# Tuning a nanobody against an HTH HARE-type domain

The starting design is a nanobody set against a largely helical face of its target, an HTH HARE-type domain-containing protein from Bacteroidota.

Target sequence: MVEKREYVKRLGVFLHQNGTTMSITELADHLKRNHFKTDSGADYEGGRGTYGFISTTYDWLVAQGQQAEADSVAKAFTKPDGSYAY

Starting nanobody: QVQLVESGGGLVQPGGSLRLSCAASGITFSPVFMGWYRQAPGKQRELVARSLLAGSTYYADSVKGRFTISRDNDKSTVYLQMNSLKPEDTAVYYCNIKWLPLGSDGFGDSWGQGTQVTVSS

Backbone model:
Amino acid sequence: MVEKREYVKRLGVFLHQNGTTMSITELADHLKRNHFKTDSGADYEGGRGTYGFISTTYDWLVAQGQQAEADSVAKAFTKPDGSYAY
Amino acid sequence: QVQLVESGGGLVQPGGSLRLSCAASGITFSPVFMGWYRQAPGKQRELVARSLLAGSTYYADSVKGRFTISRDNDKSTVYLQMNSLKPEDTAVYYCNIKWLPLGSDGFGDSWGQGTQVTVSS
């Protein structure tokens, strides 16, 4: 859904502007608490499906010519070991 | 309409403790940041502590080890436990939330009215 990818774009830019990152688990919980659903209508849970959503959002932004925003998304989300999830 | 309700301020002796609370109401979203700022007389407002959801926290150097921020996402409430208080901590403490509106550009930035903390013998 375009609104989900737009939201994650804005979130990634916002986190970058504030010098912080969000873990995959935090992102999944945040999406759930803001009432976003997967394409199949399920809640986001843990890290499953969330990595793919970050990757899809990045590719979508690049295709839109929004490389700076794509880079912000790529740097906003982290794995449990602290490395970037993209 | 977002409303922030602060509590827990007051007068305390040096070395004492206070617990500040701030509940956000009138929201259908989960804030990205919830936090506390303070402003002493004649000084600019400064960030004291900030919580990203329940996991990531930031503390100003002047309060590290003495103050603890915590957050209850189910109640949209943020707390500041202030231990080992010093006269230099005297200020008006402001609750702040930062959030992303659904369906529009930009971000939300909402503030409480402030609660006075006075540390004096």
């Amino acid at each position: 859904m375009v609104e989900k990818r737009e939201y994650v774009k804005r979130l990634g830019v916002f986190l970058h502007q504030n010098g912080t990152t969000m873990s995959i688990t935090e992102l999944a919980d945040h999406l759930k608490r803001n009432h976003f659903k997967t394409d199949s209508g399920a809640d986001y849970e843990g890290g499953r499906g969330t990595y793919g959503f970050i990757s899809t959002t990045y590719d979508w932004l690049v295709a839109q010519g929004q490389q700076a925003e794509a880079d912000s998304v790529a740097k906003a989300f982290t794995k449990p070991d602290g490395s970037y999830a993209y | 309409q977002v409303q922030l309700v602060e509590s827990g301020g007051g007068l305390v002796q040096p070395g004492g403790s206070l617990r500040l609370s701030c509940a956000a109401s009138g929201i259908t979203f989960s804030p990205v940041f919830m936090g506390w700022y303070r402003q002493a007389p004649g000084k600019q407002r400064e960030l004291v502590a900030r919580s990203l959801l329940a996991g990531s926290t930031y503390y100003a150097d002047s309060v590290k080890g003495r103050f603890t921020i915590s957050r209850d996402n189910d109640k949209s409430t943020v707390y500041l436990q202030m231990n080992s208080l010093k006269p230099e901590d005297t200020a008006v403490y402001y609750c702040n939330i930062k959030w992303l509106p659904l369906g529009s550009d930009g971000f939300g930035d909402s503030w409480g009215q402030g609660t006075q903390v006075t540390v004096s013998s």

Numbering runs sequentially along each chain, without an antibody scheme. All structures and binding effects here are computed predictions, not experimental findings.

In the binder's CDR1, V32 rests on target L11 and F14, and F33 on target F14, N18 and T20. CDR2 meets target M22, E26 and H30. CDR3 lays L100 across target Y7, R10, L11 and F14, while its backbone hydrogen-bonds to R10. This nanobody is the first working design, the best so far, on which each round builds.

## Round 1: L to D at position 102

Q: Briefly, what does aspartate here do to binding?

A: It is predicted to impair it severely, and is discarded. Binder L102 lies against target Y7 and F36, whereas the variant cannot be placed reliably. A short, negative side chain probably suits this aromatic patch poorly.

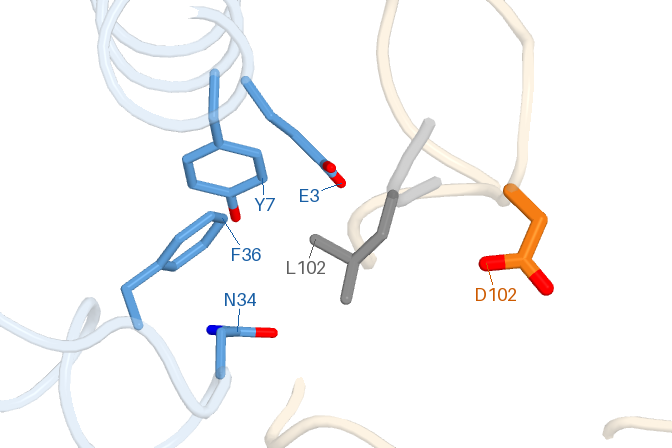
L to D at position 102, overlaid on the earlier pose, with the old side chain gray, the new orange, and target E3, Y7, N34 and F36 blue. These views use one predicted model apiece and draw its polar contacts as dashes; only those that persist from model to model count as bonds in the text.

## Round 2: L to G at position 53

Q: What happens to binding when the binder carries this glycine?

A: Predicted binding improves, and G53 enters the working design. The leucine touches target M22, E26 and H30, while glycine makes no lasting contact, so contacts alone do not explain the gain. Glycine may relieve crowding or let CDR2 bend more comfortably.

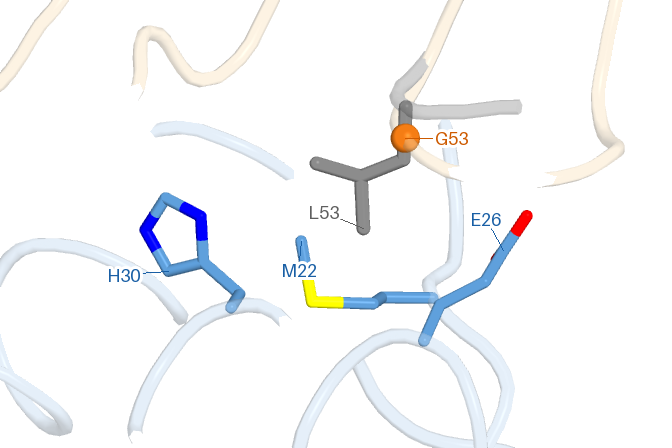
L to G at position 53, with target M22, E26 and H30.

## Round 3: S to I at position 30, L to R at 102, F to P at 107

Q: Where does this variant stand relative to the working design?

A: Behind it in predicted binding, so it is dropped. Binder R102 trades target Y7 for a salt bridge to E3 and hydrogen bonds to the N34 and H35 backbone. Binder I30 loses the backbone bond to target N34, P107 stays on target F14, and L100 leaves that ring. The losses may outweigh the new bonds.

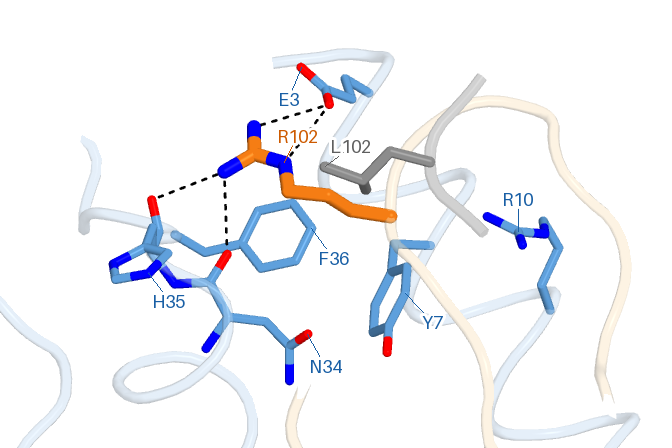
L to R at position 102, with target E3, Y7, N34, H35 and F36.

## Round 4: V to F at position 32, S to R at 56, S to N at 104

Q: In short, how do these changes affect binding?

A: They greatly impair modelled binding, and none is kept. The pose shifts: binder F32 loses valine's hold on target L11 and F14, and R56 leaves target E26 for G19 and T20. Binder N104 keeps its backbone bond to target R10. Either bulky newcomer could be displacing the nanobody.

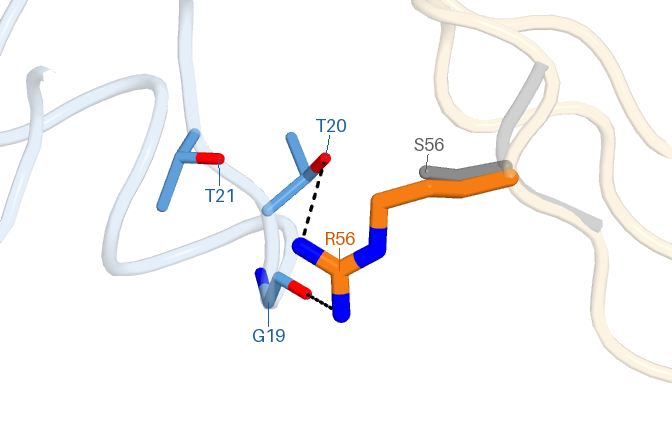
S to R at position 56, with target G19, T20 and T21 and the old binder overlaid on the new pose.

## Round 5: T to R at position 28, L to Y at 52, S to D at 104

Q: What becomes of binding with this trio?

A: It is expected to deteriorate sharply, so the working design stands. The original residues meet target H35, M22 and R10, respectively. The variant has no dependable pose to show which change matters.

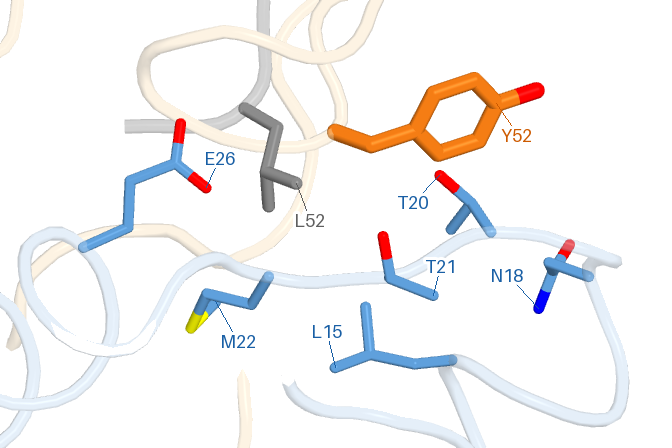
L to Y at position 52, with target T20, M22 and E26.

## Round 6: G to S at position 55, L to F at 102, G to N at 106

Q: How does this variant compare with the working design?

A: It trails in predicted binding and is set aside. Binder S55 gains hydrogen bonds to target E26, F102 adds contact with target N34, and N106 retains the bond to target R10. However, binder F33 leaves target N18 and T20, and L52 leaves target M22. That lost packing may be the cost.

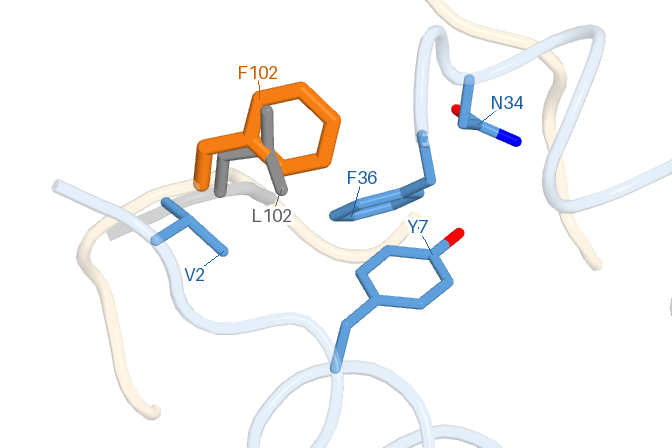
L to F at position 102, with target Y7, N34 and F36.

## Round 7: D to G at position 105

Q: Briefly, any effect on binding?

A: Essentially none is predicted, and D105 stays. Glycine removes a negative charge near target E6 and only grazes target R10. The apparent repulsion probably costs little, perhaps because water screens it.

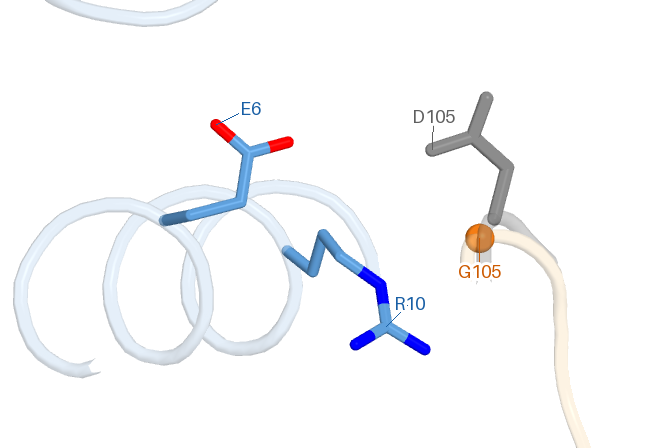
D to G at position 105, with target E6 and R10.

## Round 8: L to R at position 102, S to Q at 104

Q: What happens to binding with this pair?

A: Computed binding improves, and both join the working design. Binder R102 keeps leucine's contacts with target Y7 and F36, adding a salt bridge to E3 and hydrogen bonds to the N34 and H35 backbone. Arginine offers both a hydrocarbon stem and a positive, hydrogen-donating tip. It is the likelier contributor, since binder Q104 simply preserves the backbone bond to target R10, but neither change is isolated.

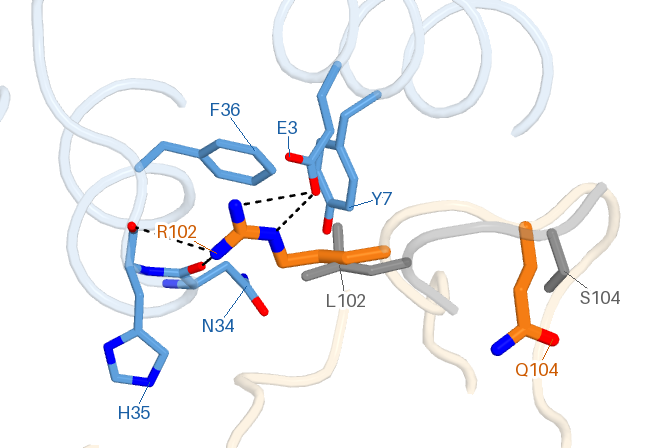
L to R at position 102 and S to Q at 104, with target E3, Y7, N34, H35 and F36.

## Round 9: F to Y at position 33, R to N at 102, D to Y at 105

Q: Where does this combination stand?

A: Far behind the working design in predicted binding, so it is dropped. No credible pose emerges. Asparagine cannot replace the salt bridge to target E3, and a hydroxyl on binder F33 might disturb its fit against target F14, N18 and T20, but the cause remains uncertain.

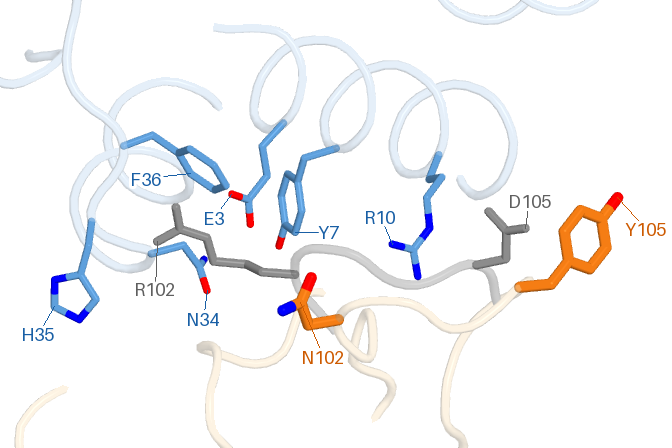
R to N at position 102 and D to Y at 105, with target E3, Y7, R10 and F36.

## Round 10: S to Q at position 30, Q to W at 104

Q: In brief, what do these do to binding?

A: They are predicted to impair it, and neither is kept. Binder Q30 still meets target R33 and N34, and the W104 backbone still bonds to target R10. The contacts leave this decline unexplained.

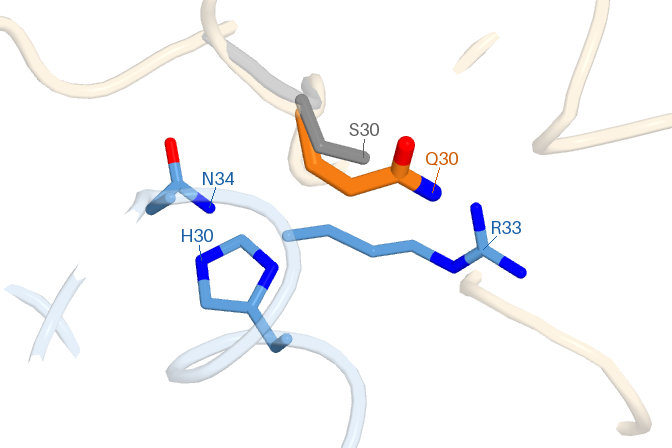
S to Q at position 30, with target H30, R33 and N34.

## Round 11: V to L at position 32, P to Y at 101

Q: How does binding respond to these two?

A: Modelled binding falls steeply, and both are discarded. Binder L32 holds target L11 and F14 and also reaches H30, while Y101 keeps its backbone bond to target R10. Yet binder T28, G55 and R102 each lose a hydrogen bond. Extra bulk, or the loss of proline's rigidity, may unsettle the loops.

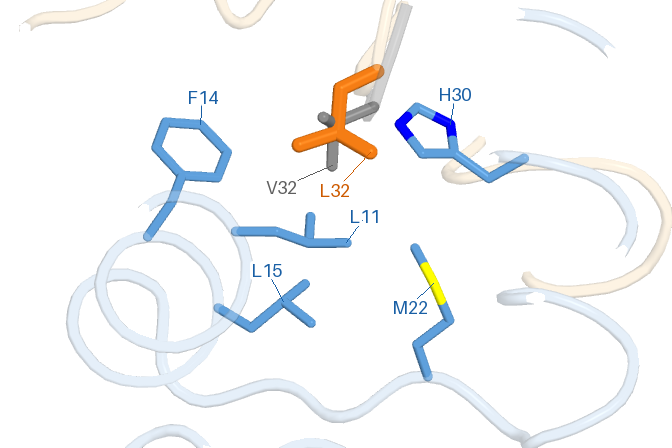
V to L at position 32, with target L11, F14 and H30.

## Round 12: F to V at position 29

Q: Where does the valine variant stand?

A: Behind the working design in computed binding, so F29 stays. Its ring only brushes target R33 and N34; valine brushes just N34, and binder T28 loses its backbone bond to target H35. The ring may support CDR1 from within.

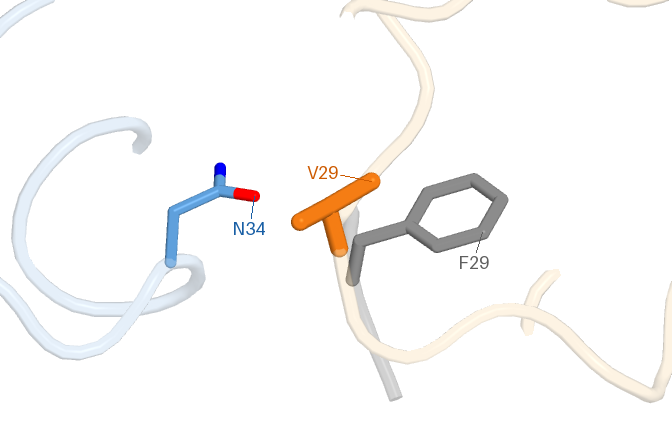
F to V at position 29, with target N34.

## Round 13: L to Y at position 52

Q: Briefly, what does this tyrosine do alone?

A: It impairs predicted binding and is not kept. The side chain moves from target M22 to T20, and binder S56 loses its backbone bond to target E26. The ring is probably too large for leucine's place.

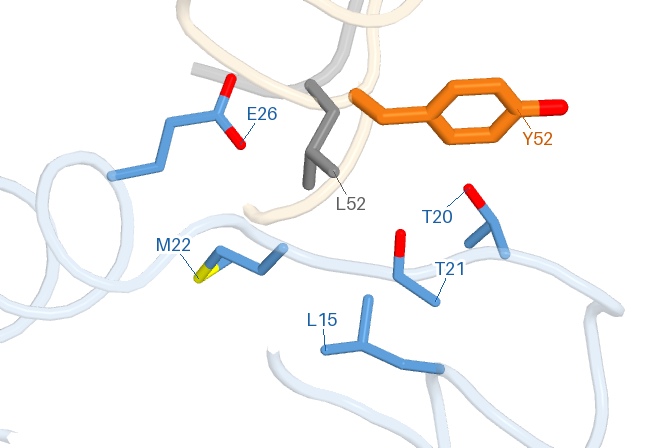
L to Y at position 52, with target T20, M22 and E26.

## Round 14: S to R at position 30, L to A at 52, G to Y at 106

Q: What happens to binding with all three?

A: It is predicted to deteriorate, so the working design stands. Binder R30 forms a salt bridge with target D29 but sits near the positive R33. Binder A52 scarcely reaches target M22, G55 and S56 lose backbone bonds to target E26, and Y106 keeps its bond to target R10. Repulsion and looser packing may outweigh the bridge.

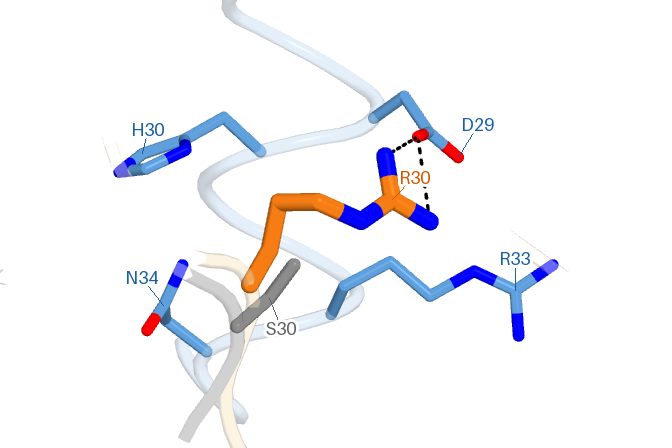
S to R at position 30, with target D29, H30 and R33.

## Round 15: T to L at position 28

Q: How does this variant stand against the working design?

A: About level in predicted binding, and T28 remains. Both residues bond to target H35 through their own backbone, which probably makes the side chain unimportant to that contact.

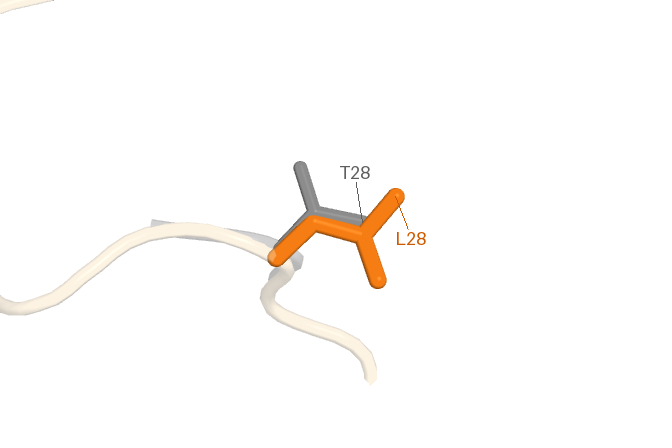
T to L at position 28, with no target residue near enough to draw.

## Round 16: L to T at position 52, G to T at 55, G to D at 106

Q: In short, what is the effect on binding?

A: It is predicted to improve, and all three enter the working design. Binder T52 keeps contact with target M22 while touching and hydrogen-bonding to T20. Binder T55 adds a side-chain bond to target E26, and A54 a backbone bond. Threonine's methyl and hydroxyl seem suited to this partly polar surface. Binder D106 retains the backbone bond to target R10 and may complement its charge. The credit cannot be divided.

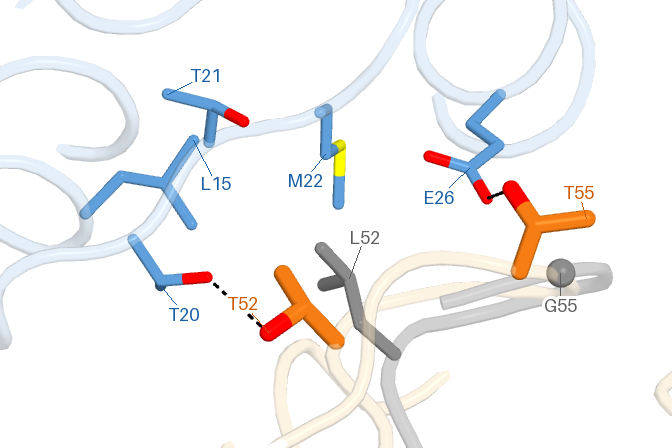
L to T at position 52 and G to T at 55, with target T20, M22 and E26.

## Round 17: S to E at position 30, P to R at 31, V to I at 32

Q: What becomes of binding with this stretch rewritten?

A: Expected binding drops sharply, and the changes are discarded. The original stretch meets target L11, F14, R33 and N34 and grazes H30; the variant finds no reliable placement. Larger side chains and a missing proline may reshape CDR1.

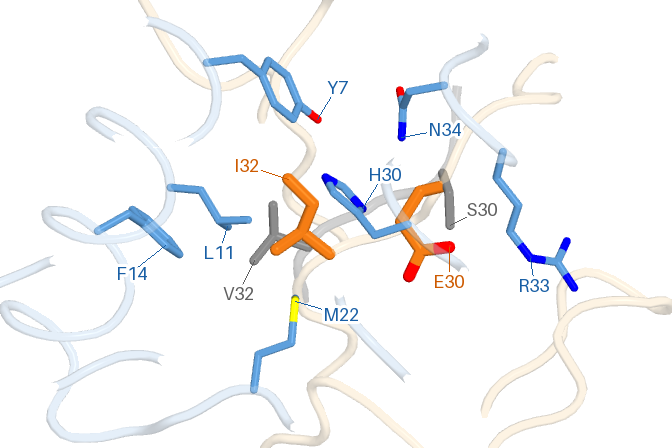
V to I at position 32 and S to E at 30, with target L11, F14, R33 and N34.

## Round 18: K to F at position 98, L to W at 100

Q: Where does this aromatic pair stand?

A: Far behind the working design in modelled binding, so neither stays. Both rings keep their predecessors' partners, including target F14, and binder D105 gains a salt bridge to target R10. But binder P101 loses its bond to R10, and R102 leaves target Y7. The bulk may distort CDR3.

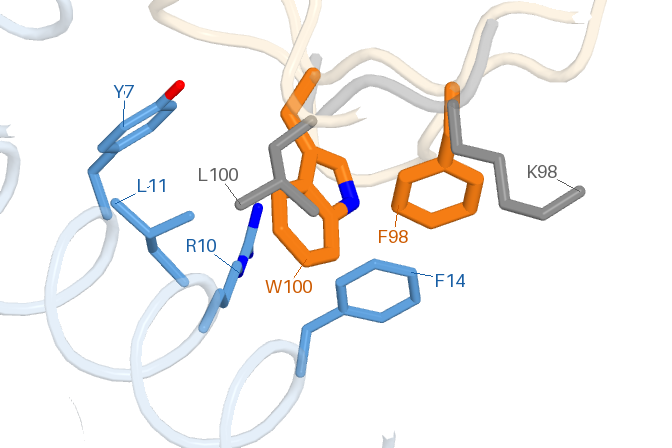
L to W at position 100 and K to F at 98, with target Y7, R10, L11 and F14.

## Round 19: V to N at position 32

Q: Briefly, what does asparagine here do to binding?

A: It is predicted to impair it severely, and V32 stays. Valine nestles against target L11 and F14, while the variant has no trustworthy pose. An amide there would probably shed water without finding replacement hydrogen bonds.

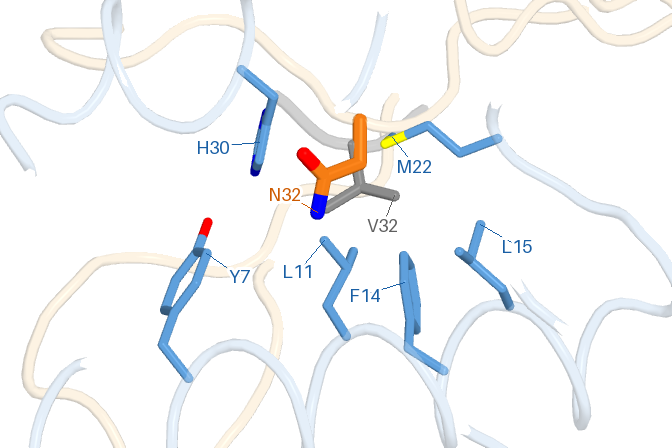
V to N at position 32, with target L11, F14 and L15.

## The final design and what the target wants

The best design comes from round 16 and carries T52, G53, T55, R102, Q104 and D106. It is predicted to bind far better than the start, with a confidently modelled interface.

Final nanobody: QVQLVESGGGLVQPGGSLRLSCAASGITFSPVFMGWYRQAPGKQRELVARSTGATSTYYADSVKGRFTISRDNDKSTVYLQMNSLKPEDTAVYYCNIKWLPRGQDDFGDSWGQGTQVTVSS

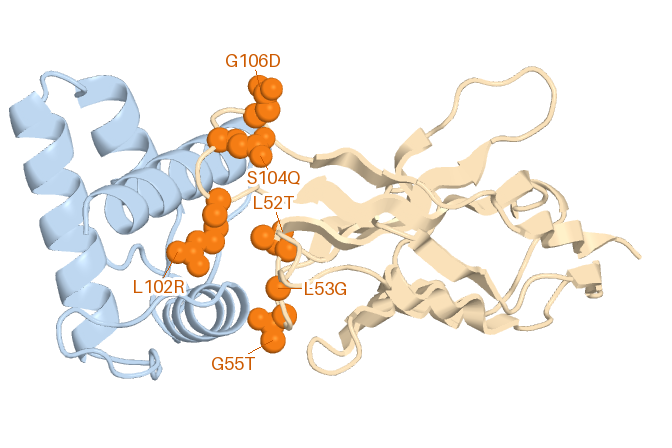
The final complex, with the target pale blue, the binder pale orange and side chains that differ from the start as orange spheres.

The predictions favor a closely fitted, nonpolar center: binder V32 and L100 on target L11 and F14, with binder F33, K98 and F107 also around F14. Every variant replacing V32 fares much worse, although only asparagine is tested alone.

Around that center, they favor compact CDR2 residues: glycine at 53, and threonines at 52 and 55 that hydrogen-bond to target T20 and E26. At binder position 102, a long, positive side chain appears to suit both target E3 and the rings of Y7 and F36. Loop shape seems to matter too, since the CDR3 backbone holds target R10 and the CDR1 backbone holds target N34 and H35, while framework D74 pairs with target R33.

The predictions argue against aspartate at binder position 102, a polar residue at 32, a large ring at 52, paired aromatics at 98 and 100, and trimming F29. New contacts look most promising when the existing fit survives them.